Interviewer: The target is Thioredoxin domain-containing protein 12, from Euthyneura.

Target sequence: MAPFMMLAASALLGSVSAATEQMKSWGKNIHWVSFKEGQRIAREQKKPAMVVIHKSWCRACKALRPRFANSPEIEAMSNDFIMINVEDDDEPRGSEYKPDGAYIPRILFLGPDGQVLNHVFNQKGNSMYKFYYSDAFSIVESMKQVLRLTSGSGRSPVFKGREL

Starting nanobody: QVKLQQSGGGLVQPGGSLRLSCAASESITGPNAMGWYRQAPGNQRELVATITSEGITKYADSVKGRFTISRDNAKNTVYLQMNNLEPGDTAVYYCNLQIEGRGGRIEDYWGQGTQVTVSS

In silico complex, binder last:
Amino acid sequence: MAPFMMLAASALLGSVSAATEQMKSWGKNIHWVSFKEGQRIAREQKKPAMVVIHKSWCRACKALRPRFANSPEIEAMSNDFIMINVEDDDEPRGSEYKPDGAYIPRILFLGPDGQVLNHVFNQKGNSMYKFYYSDAFSIVESMKQVLRLTSGSGRSPVFKGREL
Amino acid sequence: QVKLQQSGGGLVQPGGSLRLSCAASESITGPNAMGWYRQAPGNQRELVATITSEGITKYADSVKGRFTISRDNAKNTVYLQMNNLEPGDTAVYYCNLQIEGRGGRIEDYWGQGTQVTVSS
């Protein structure tokens, strides 16, 4: 029995863990994963990923959360992405996850190889905070852009969002 | 500019208790989190416990049930009660304050560190 928790850890913890409940608050029908697990799955399935970086105490994050969670468009499109939710200290440390700064929330898109797609950002948002989104519409527009650029991304991408 | 002043710490025998304090130099308004991190020689700094301005706590697995984080918002002070101390708790403990600033930018402040040594 020693590694029973290890054998069942990820699968059996999904219904109860505080991290699982906070992830579901961003959309209960979205298949949320942690950053480490998301990177693994994205490589295996050759799918792009969305990384939602937030703090449990951040006002802007709390404001975005229900708008994100209640968007039927985000929910429907989420099936084409590995959906990664990182809260507080779960945030990945690399500088590539802060392309224009460490503000929150940040929504980043990864290509199927795990590289951050820096050219996918909220184009109609504040240019000082490119990866800041305040509404579901702008997020959906970026999701559409990623799917166009990585069309059939587990497939033969437009080479991972290469700039045109 | 917020400054964090730490107090407490020291030498204690295994099974003993210590209480760390960390006071911010000014009132902290708006969303924020305070916490404790520790660093033993040769290791990376690691999370010990955090508490949000709304009182939500999170603990590292290694200290759950032994350590308690609390805060007094009127005094801008965070506390770490450390019970049943073990030699593995020996480290420099750092207080941290994160504040949501303009445009969602995180203002990040660190205390000077205080040594905790658990030795017989």
């Amino acid at each position: 029995m020693a590694p029973f928790m290890m054998l069942a850890a990820s699968a059996l913890l999904g219904s109860v863990s505080a991290a699982t409940e906070q992830m579901k608050s961003w959309g209960k029908n979205i298949h949320w994963v942690s950053f480490k697990e998301g990177q693994r799955i994205a490589r295996e399935q050759k799918k792009p990923a969305m990384v939602v970086i937030h703090k449990s105490w951040c006002r802007a994050c709390k404001a975005l959360r229900p708008r994100f969670a209640n968007s039927p468009e985000i929910e429907a499109m989420s099936n084409d992405f590995i959906m990664i939710n990182v809260e507080d200290d779960d945030e990945p440390r690399g500088s590539e996850y802060k392309p224009d700064g460490a503000y929150i929330p940040r929504i980043l898109f990864l290509g199927p190889d795990g590289q951050v797609l820096n050219h996918v950002f909220n184009q109609k948002g504040n240019s000082m905070y490119k990866f800041y989104y305040s509404d579901a519409f702008s997020i959906v527009e970026s999701m559409k852009q990623v799917l166009r650029l990585t069309s059939g991304s587990g497939r033969s991408p437009v080479f991972k969002g290469r700039e045109l | 500019q917020v400054k964090l002043q730490q107090s407490g710490g020291g030498l204690v025998q295994p099974g003993g208790s210590l209480r760390l304090s960390c006071a911010a130099s000014e009132s902290i308004t708006g969303p924020n989190a305070m916490g404790w991190y520790r660093q033993a020689p040769g290791n990376q700094r690691e999370l010990v416990a955090t508490i949000t301005s709304e009182g939500i706590t999170k603990y590292a697995d290694s200290v759950k049930g032994r350590f308690t984080i609390s805060r007094d918002n009127a005094k801008n002070t965070v506390y770490l009660q450390m019970n049943n101390l073990e030699p593995g708790d020996t480290a420099v403990y750092y207080c941290n304050l994160q504040i949501e600033g303009r445009g969602g930018r995180i203002e990040d402040y660190w205390g000077q560190g205080t040594q905790v040594t658990v030795s017989s």

The structures and the binding effects discussed here are all computed, and however plausible they look, nothing has been measured. First variant: Ile99Leu with Ile106Tyr, both in the binder's CDR3, numbering straight along the chain. In the starting design, our first baseline, Ile99 only grazes the target's Trp57, while Ile106 sits against Trp57 and Ile104. Might this variant be expected to bind the target more poorly?

Designer: No; predicted binding is similar, so the baseline stays. Tyr106 rests against the target's Lys55, Trp57, Ala102 and Ile104, and Leu99 still just grazes Trp57. Elsewhere, the binder's Glu100 loses its contact with Cys58. Perhaps the broader reach of the larger side chain is offset by that loss.

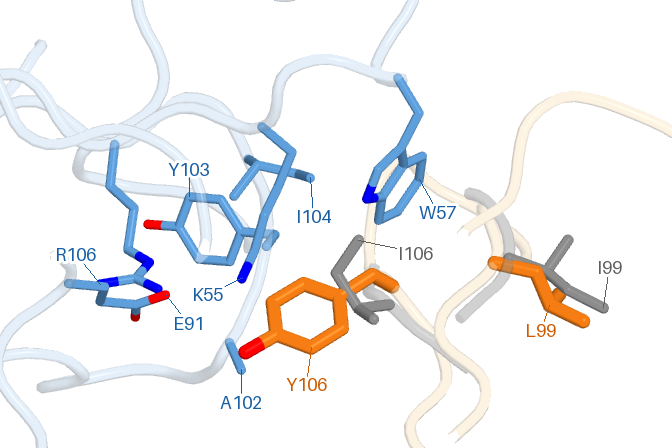
Ile99Leu and Ile106Tyr in CDR3, old side chains gray and new ones orange, near the target's Lys55, Trp57 and Ile104 in blue. Each close-up shows one of several predicted models, with close polar atoms joined by dashes; the text counts only contacts that most of the models share.

Interviewer: Next is Ala33Pro, in CDR1. Ala33 is a small residue lying against the target's Trp57. Is the Ala33Pro variant predicted to be a stronger binder than the baseline?

Designer: No, far weaker, so it is dropped. The model finds no placement for this variant that can be trusted, so there are no new contacts to describe. Proline restricts the backbone, and that may disturb the loop beside Trp57.

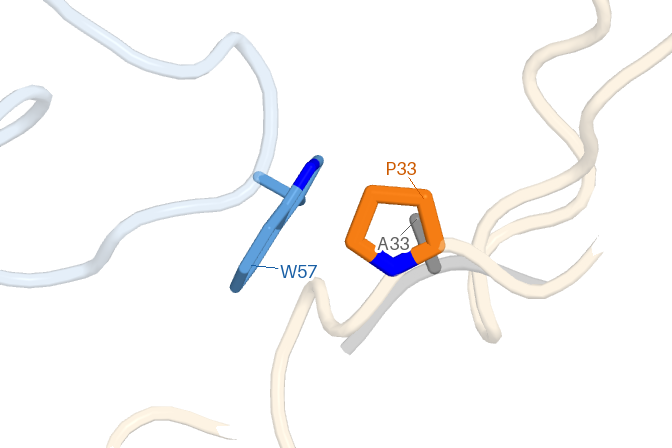
Ala33Pro laid onto the earlier design's pose, beside the target's Trp57.

Interviewer: Now two swaps together: Asn32Ser in CDR1 and Ile106Leu in CDR3. Asn32 makes slight contact with the target's Trp57, and Ile106 touches Trp57 and Ile104. Does this pair reduce predicted binding to the target?

Designer: No, binding is predicted to hold, and the baseline is unchanged. Ser32 still brushes Trp57. Leu106 keeps Trp57 but gives up Ile104. Leucine is as greasy as isoleucine and about as large, which may be why so little changes.

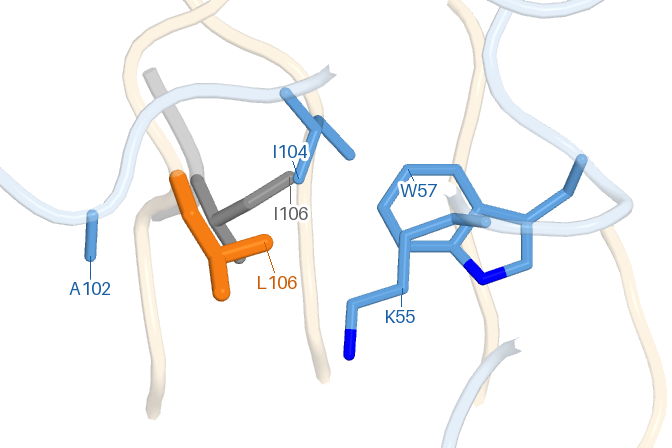
Ile106Leu near the target's Lys55, Trp57, Ala102 and Ile104.

Interviewer: Glu100Trp, in CDR3. Glu100 lies against the target's Cys58 and Arg59, and its side chain hydrogen-bonds to the backbone of Arg59 and Ala60. My colleague thinks the Glu100Trp variant binds the target more poorly than the baseline. Do the predictions agree?

Designer: Yes, your colleague is right as far as the model goes: the predicted loss is large, and the swap is not kept. No reliable pose emerges. Tryptophan is bulky and has no negative charge, so it probably cannot replace what glutamate does next to Arg59.

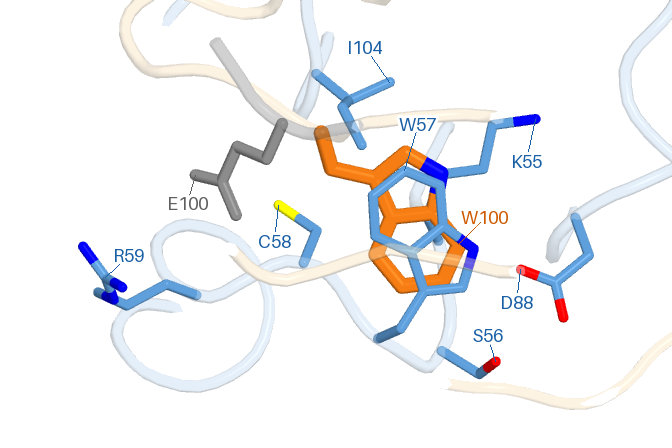
Glu100Trp laid onto the earlier design's pose, near the target's Trp57, Cys58 and Arg59.

Interviewer: Lys58Tyr, in CDR2. Lys58 has no steady contact with the target in the baseline. Might this variant be expected to bind more poorly?

Designer: Yes, much poorer binding is expected, and Lys58 stays. The variant's pose is too uncertain to read. The baseline contacts don't explain the drop, but the target's Glu87, Asp88 and Asp90 are close by, so losing a positive charge there may matter.

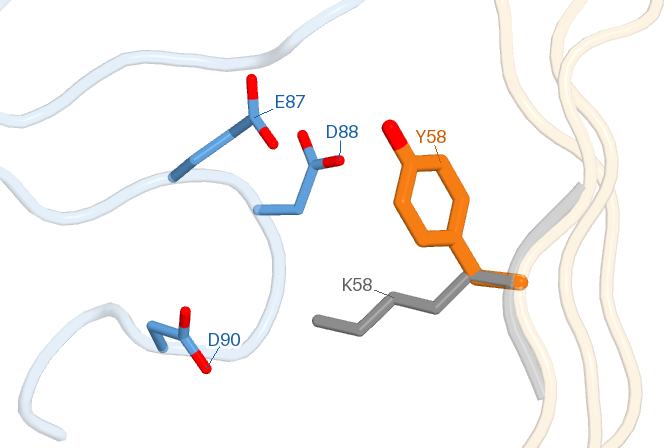
Lys58Tyr laid onto the earlier design's pose, near the target's Glu87, Asp88 and Asp90.

Interviewer: Back to position 100 with Glu100Phe. The old residue is the same glutamate, touching Cys58 and Arg59 and hydrogen-bonded to the target's backbone at Arg59 and Ala60. Is this variant a stronger binder than the baseline, by prediction?

Designer: No, it is predicted to be far weaker, and the glutamate remains. Again the model cannot place the variant with confidence. Phenylalanine, like tryptophan, is aromatic and uncharged, so the shared loss of charge and hydrogen bonding is a likely reason.

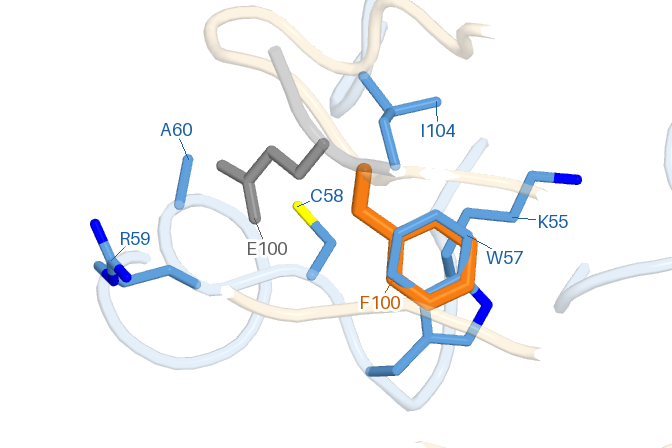
Glu100Phe laid onto the earlier design's pose, near the target's Cys58, Arg59 and Ala60.

Interviewer: Pro31His, in CDR1. Pro31 sits against the target's Trp57 and Arg59. Does Pro31His reduce predicted binding?

Designer: Yes, it reduces it by a wide margin, so Pro31 stays in the baseline. No dependable contacts can be read for His31. A plausible reason is that histidine, more polar than proline, is a poorer partner for the face of Trp57.

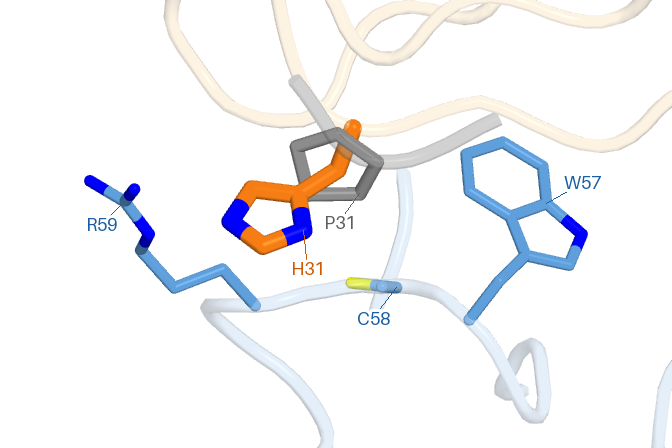
Pro31His near the target's Trp57, Cys58 and Arg59.

Interviewer: Two CDR2 swaps at once: Thr50Lys and Thr52Trp. Thr50 makes a marginal contact with the target's Asp89, and Thr52 lies against Trp57. My colleague expects this variant to bind more poorly than the baseline. What do you think?

Designer: The predictions side with your colleague: binding is weaker, and neither swap is carried forward. The pose is unreliable at both positions. Tryptophan is much larger than threonine and may not fit where Thr52 sits, but the pair was never separated, so the blame can't be assigned.

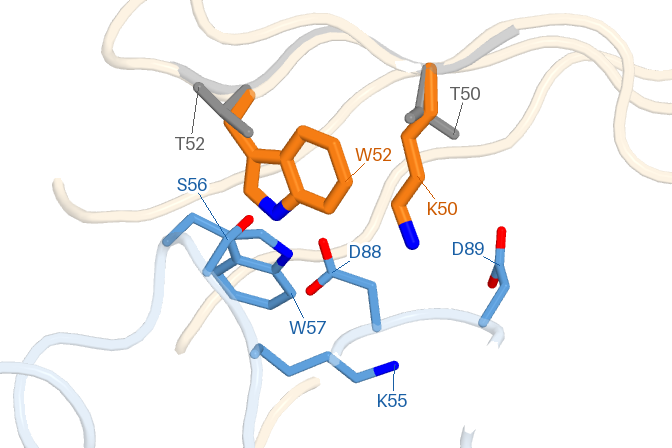
Thr50Lys and Thr52Trp laid onto the earlier design's pose, near the target's Trp57, Asp88 and Asp89.

Interviewer: Asn32Tyr, in CDR1. Asn32 only skims the target's Trp57. Might this variant be expected to bind more poorly?

Designer: No; it is predicted to bind better, and it becomes the new baseline. Tyr32 itself still touches Trp57 only lightly. The new contacts are in the binder's framework: Gln44 packs against and hydrogen-bonds to the target's Arg93, and the backbone of Arg45 hydrogen-bonds to Arg93 too. An aromatic ring may suit Trp57, but the contacts don't show how this swap would bring about the distant ones.

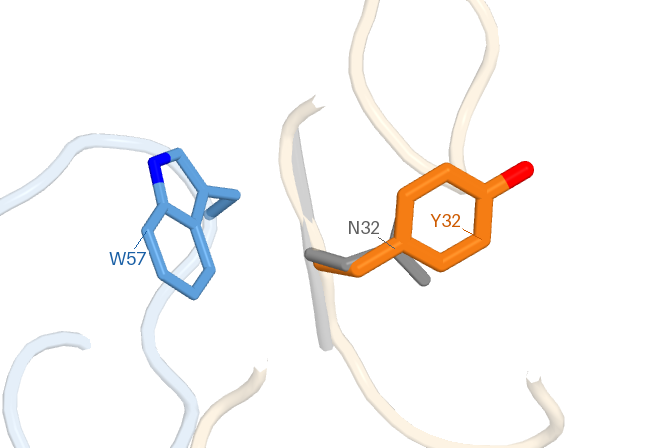
Asn32Tyr beside the target's Trp57.

Interviewer: With Tyr32 in place, take Glu54Asp, in CDR2. Glu54 forms a salt bridge with the target's Lys62. Is this variant predicted to be a stronger binder than the baseline?

Designer: No, the two are predicted to be equivalent, and Glu54 stays for now. Asp54 keeps the salt bridge to Lys62, as its negative charge would suggest. Two contacts elsewhere disappear, Gln44 against Arg93 and the binder's Arg105 against Tyr129, with no clear effect on the prediction.

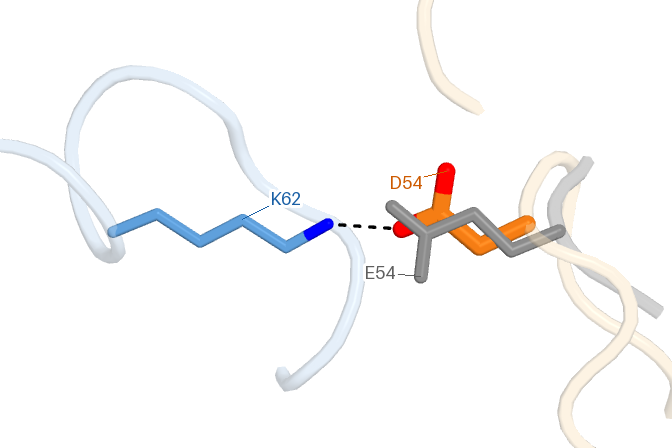
Glu54Asp near the target's Lys62.

Interviewer: Arg102Ala, in CDR3. Arg102 has no steady contact with the target. Does the swap reduce predicted binding?

Designer: No, binding is expected to hold, and the baseline keeps Arg102. Ala102 just reaches the target's Tyr129. Since the arginine had no lasting contact to lose, a neutral result is unsurprising.

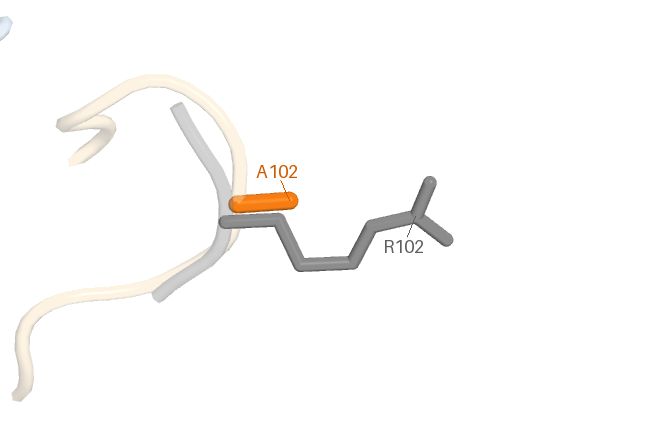
Arg102Ala in CDR3, with no target residue close enough to be drawn.

Interviewer: Another pair: Glu54Trp in CDR2 and Gly104Arg in CDR3. Glu54 holds its salt bridge to the target's Lys62, and Gly104 shares a backbone-to-backbone hydrogen bond with Ile104 of the target. My colleague suspects this variant binds more poorly than the baseline. Is that what the model says?

Designer: Yes, and the predicted loss is large; both swaps are dropped. Neither new residue has a trustworthy position. Glu54Trp removes the charge facing Lys62, while Gly104Arg puts a long side chain where there was none. Either could do harm, and nothing here tells them apart.

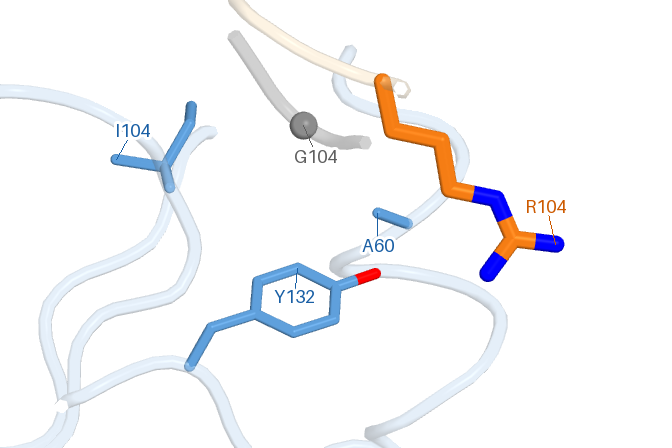
Gly104Arg laid onto the earlier design's pose, near the target's Ala60, Ile104 and Tyr132.

Interviewer: Gln98Leu, in CDR3. Gln98 lies against the target's Trp57. Might this variant be expected to bind more poorly?

Designer: Yes, poorer binding is predicted, so Gln98 stays. Leu98 still lies against Trp57, so that packing can't account for the drop. The contacts with Arg93 suffer: Gln44 no longer packs there, and Arg45 loses its backbone hydrogen bond. The loss of a polar side chain at 98 may also count.

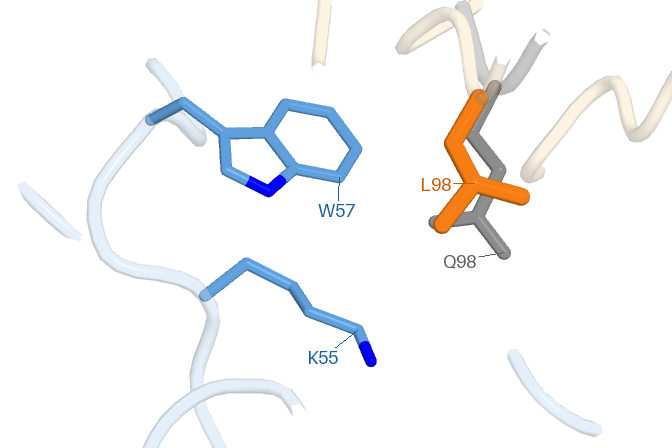
Gln98Leu near the target's Lys55 and Trp57.

Interviewer: Pro31Leu together with Gly103Lys. Pro31 rests on the target's Trp57 and Arg59; Gly103, in CDR3, has a glancing contact with Tyr132. Is this variant a stronger binder than the baseline, by prediction?

Designer: No, it is predicted to be far weaker, and both swaps are rejected. The model gives no firm pose. Pro31His also fared badly, so losing the proline is a reasonable suspect, but this variant can't clear Gly103Lys.

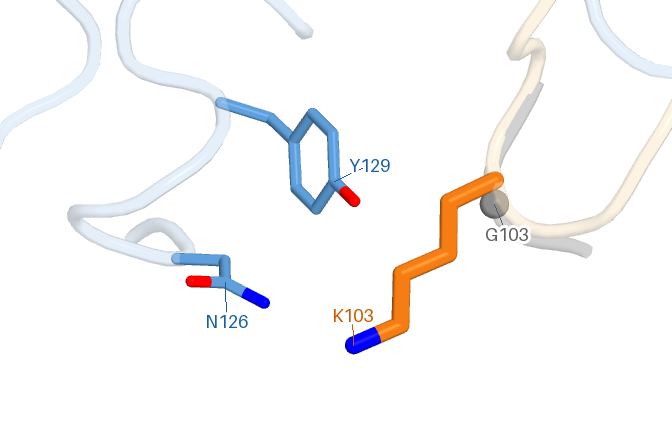
Gly103Lys near the target's Asn126 and Tyr129.

Interviewer: Then Gly103Met on its own. The old glycine touches only Tyr132 of the target, and slightly. Does this swap reduce predicted binding?

Designer: No, it increases it, and Met103 joins Tyr32 in the new baseline. Met103 packs against the target's Asn126 and Tyr129. The likely reason is simple: glycine has no side chain to offer, and methionine brings a long, greasy one.

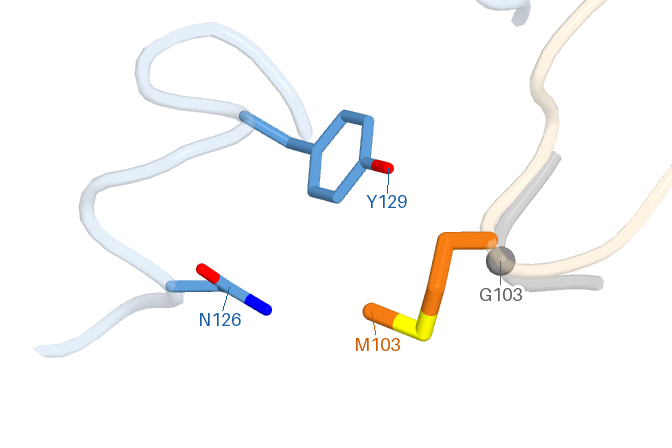
Gly103Met near the target's Asn126 and Tyr129.

Interviewer: Now Glu54Asp returns, paired with Met103Pro. Glu54 has its salt bridge to Lys62, and Met103 has the packing you just described. My colleague thinks this variant binds more poorly than the baseline. I would value your opinion.

Designer: The predictions go against your colleague: it binds more strongly, and both swaps are carried forward. Asp54 keeps the salt bridge to Lys62. Pro103 trades the packing on Asn126 and Tyr129 for light contacts with Arg59, Ala60 and Tyr132, and the binder's Gln98 gains a hydrogen bond to Lys55. Proline's stiffness may help the loop, but the contacts don't settle it. Glu54Asp alone was neutral, though with Gly103 present, so the credit stays shared.

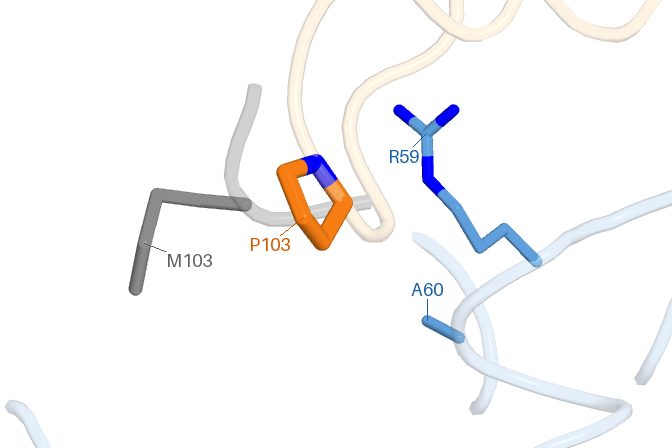
Met103Pro, with the old binder laid onto the new pose, near the target's Arg59 and Ala60.

Interviewer: Where does that leave the best design?

Designer: It is this last variant, which carries Asn32Tyr, Glu54Asp and Gly103Pro relative to the start, and its predicted binding is far better than the starting design's.

Final design: QVKLQQSGGGLVQPGGSLRLSCAASESITGPYAMGWYRQAPGNQRELVATITSDGITKYADSVKGRFTISRDNAKNTVYLQMNNLEPGDTAVYYCNLQIEGRPGRIEDYWGQGTQVTVSS

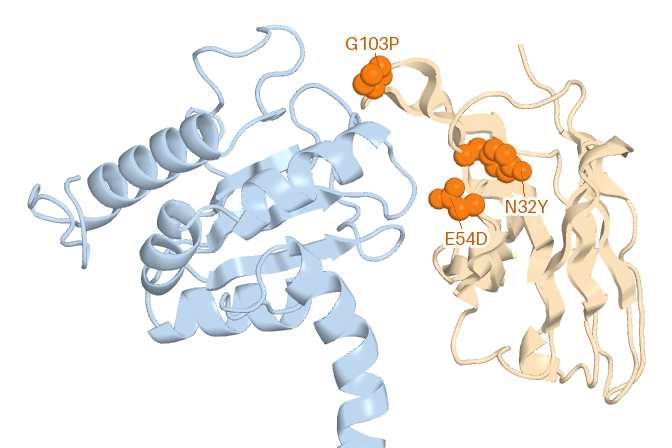
The whole final complex, target in pale blue and binder in pale orange, with the changed side chains as orange spheres.

Interviewer: So what does this target want from a binder?

Designer: The predictions favor building around the target's Trp57. Small or compact residues suit it at 31, 33 and 52: keep Pro31 and Ala33, and be wary of tryptophan at 52, though that was tested only alongside Thr50Lys. Position 106 wants a side chain that can pack, and isoleucine, leucine and tyrosine all seem tolerated. Tyrosine is favored at 32.

Interviewer: And the charged and polar positions?

Designer: Keep glutamate at 100, where both aromatic swaps are predicted to be very costly. Keep an acid at 54 for Lys62; aspartate and glutamate both serve. Keep lysine at 58, which in the final model forms salt bridges with the target's Glu87 and Asp88. Glutamine is favored over leucine at 98.

Interviewer: What about the tip of CDR3?

Designer: At 103, methionine improves on glycine, and proline looks better still, though it was tested only with Glu54Asp. Leave Gly104 to its backbone pairing with the target's Ile104; arginine there is doubtful, but it was never tried alone. Arg102 seems free to change. Above all, avoid trading a charge that has a partner for an uncharged aromatic.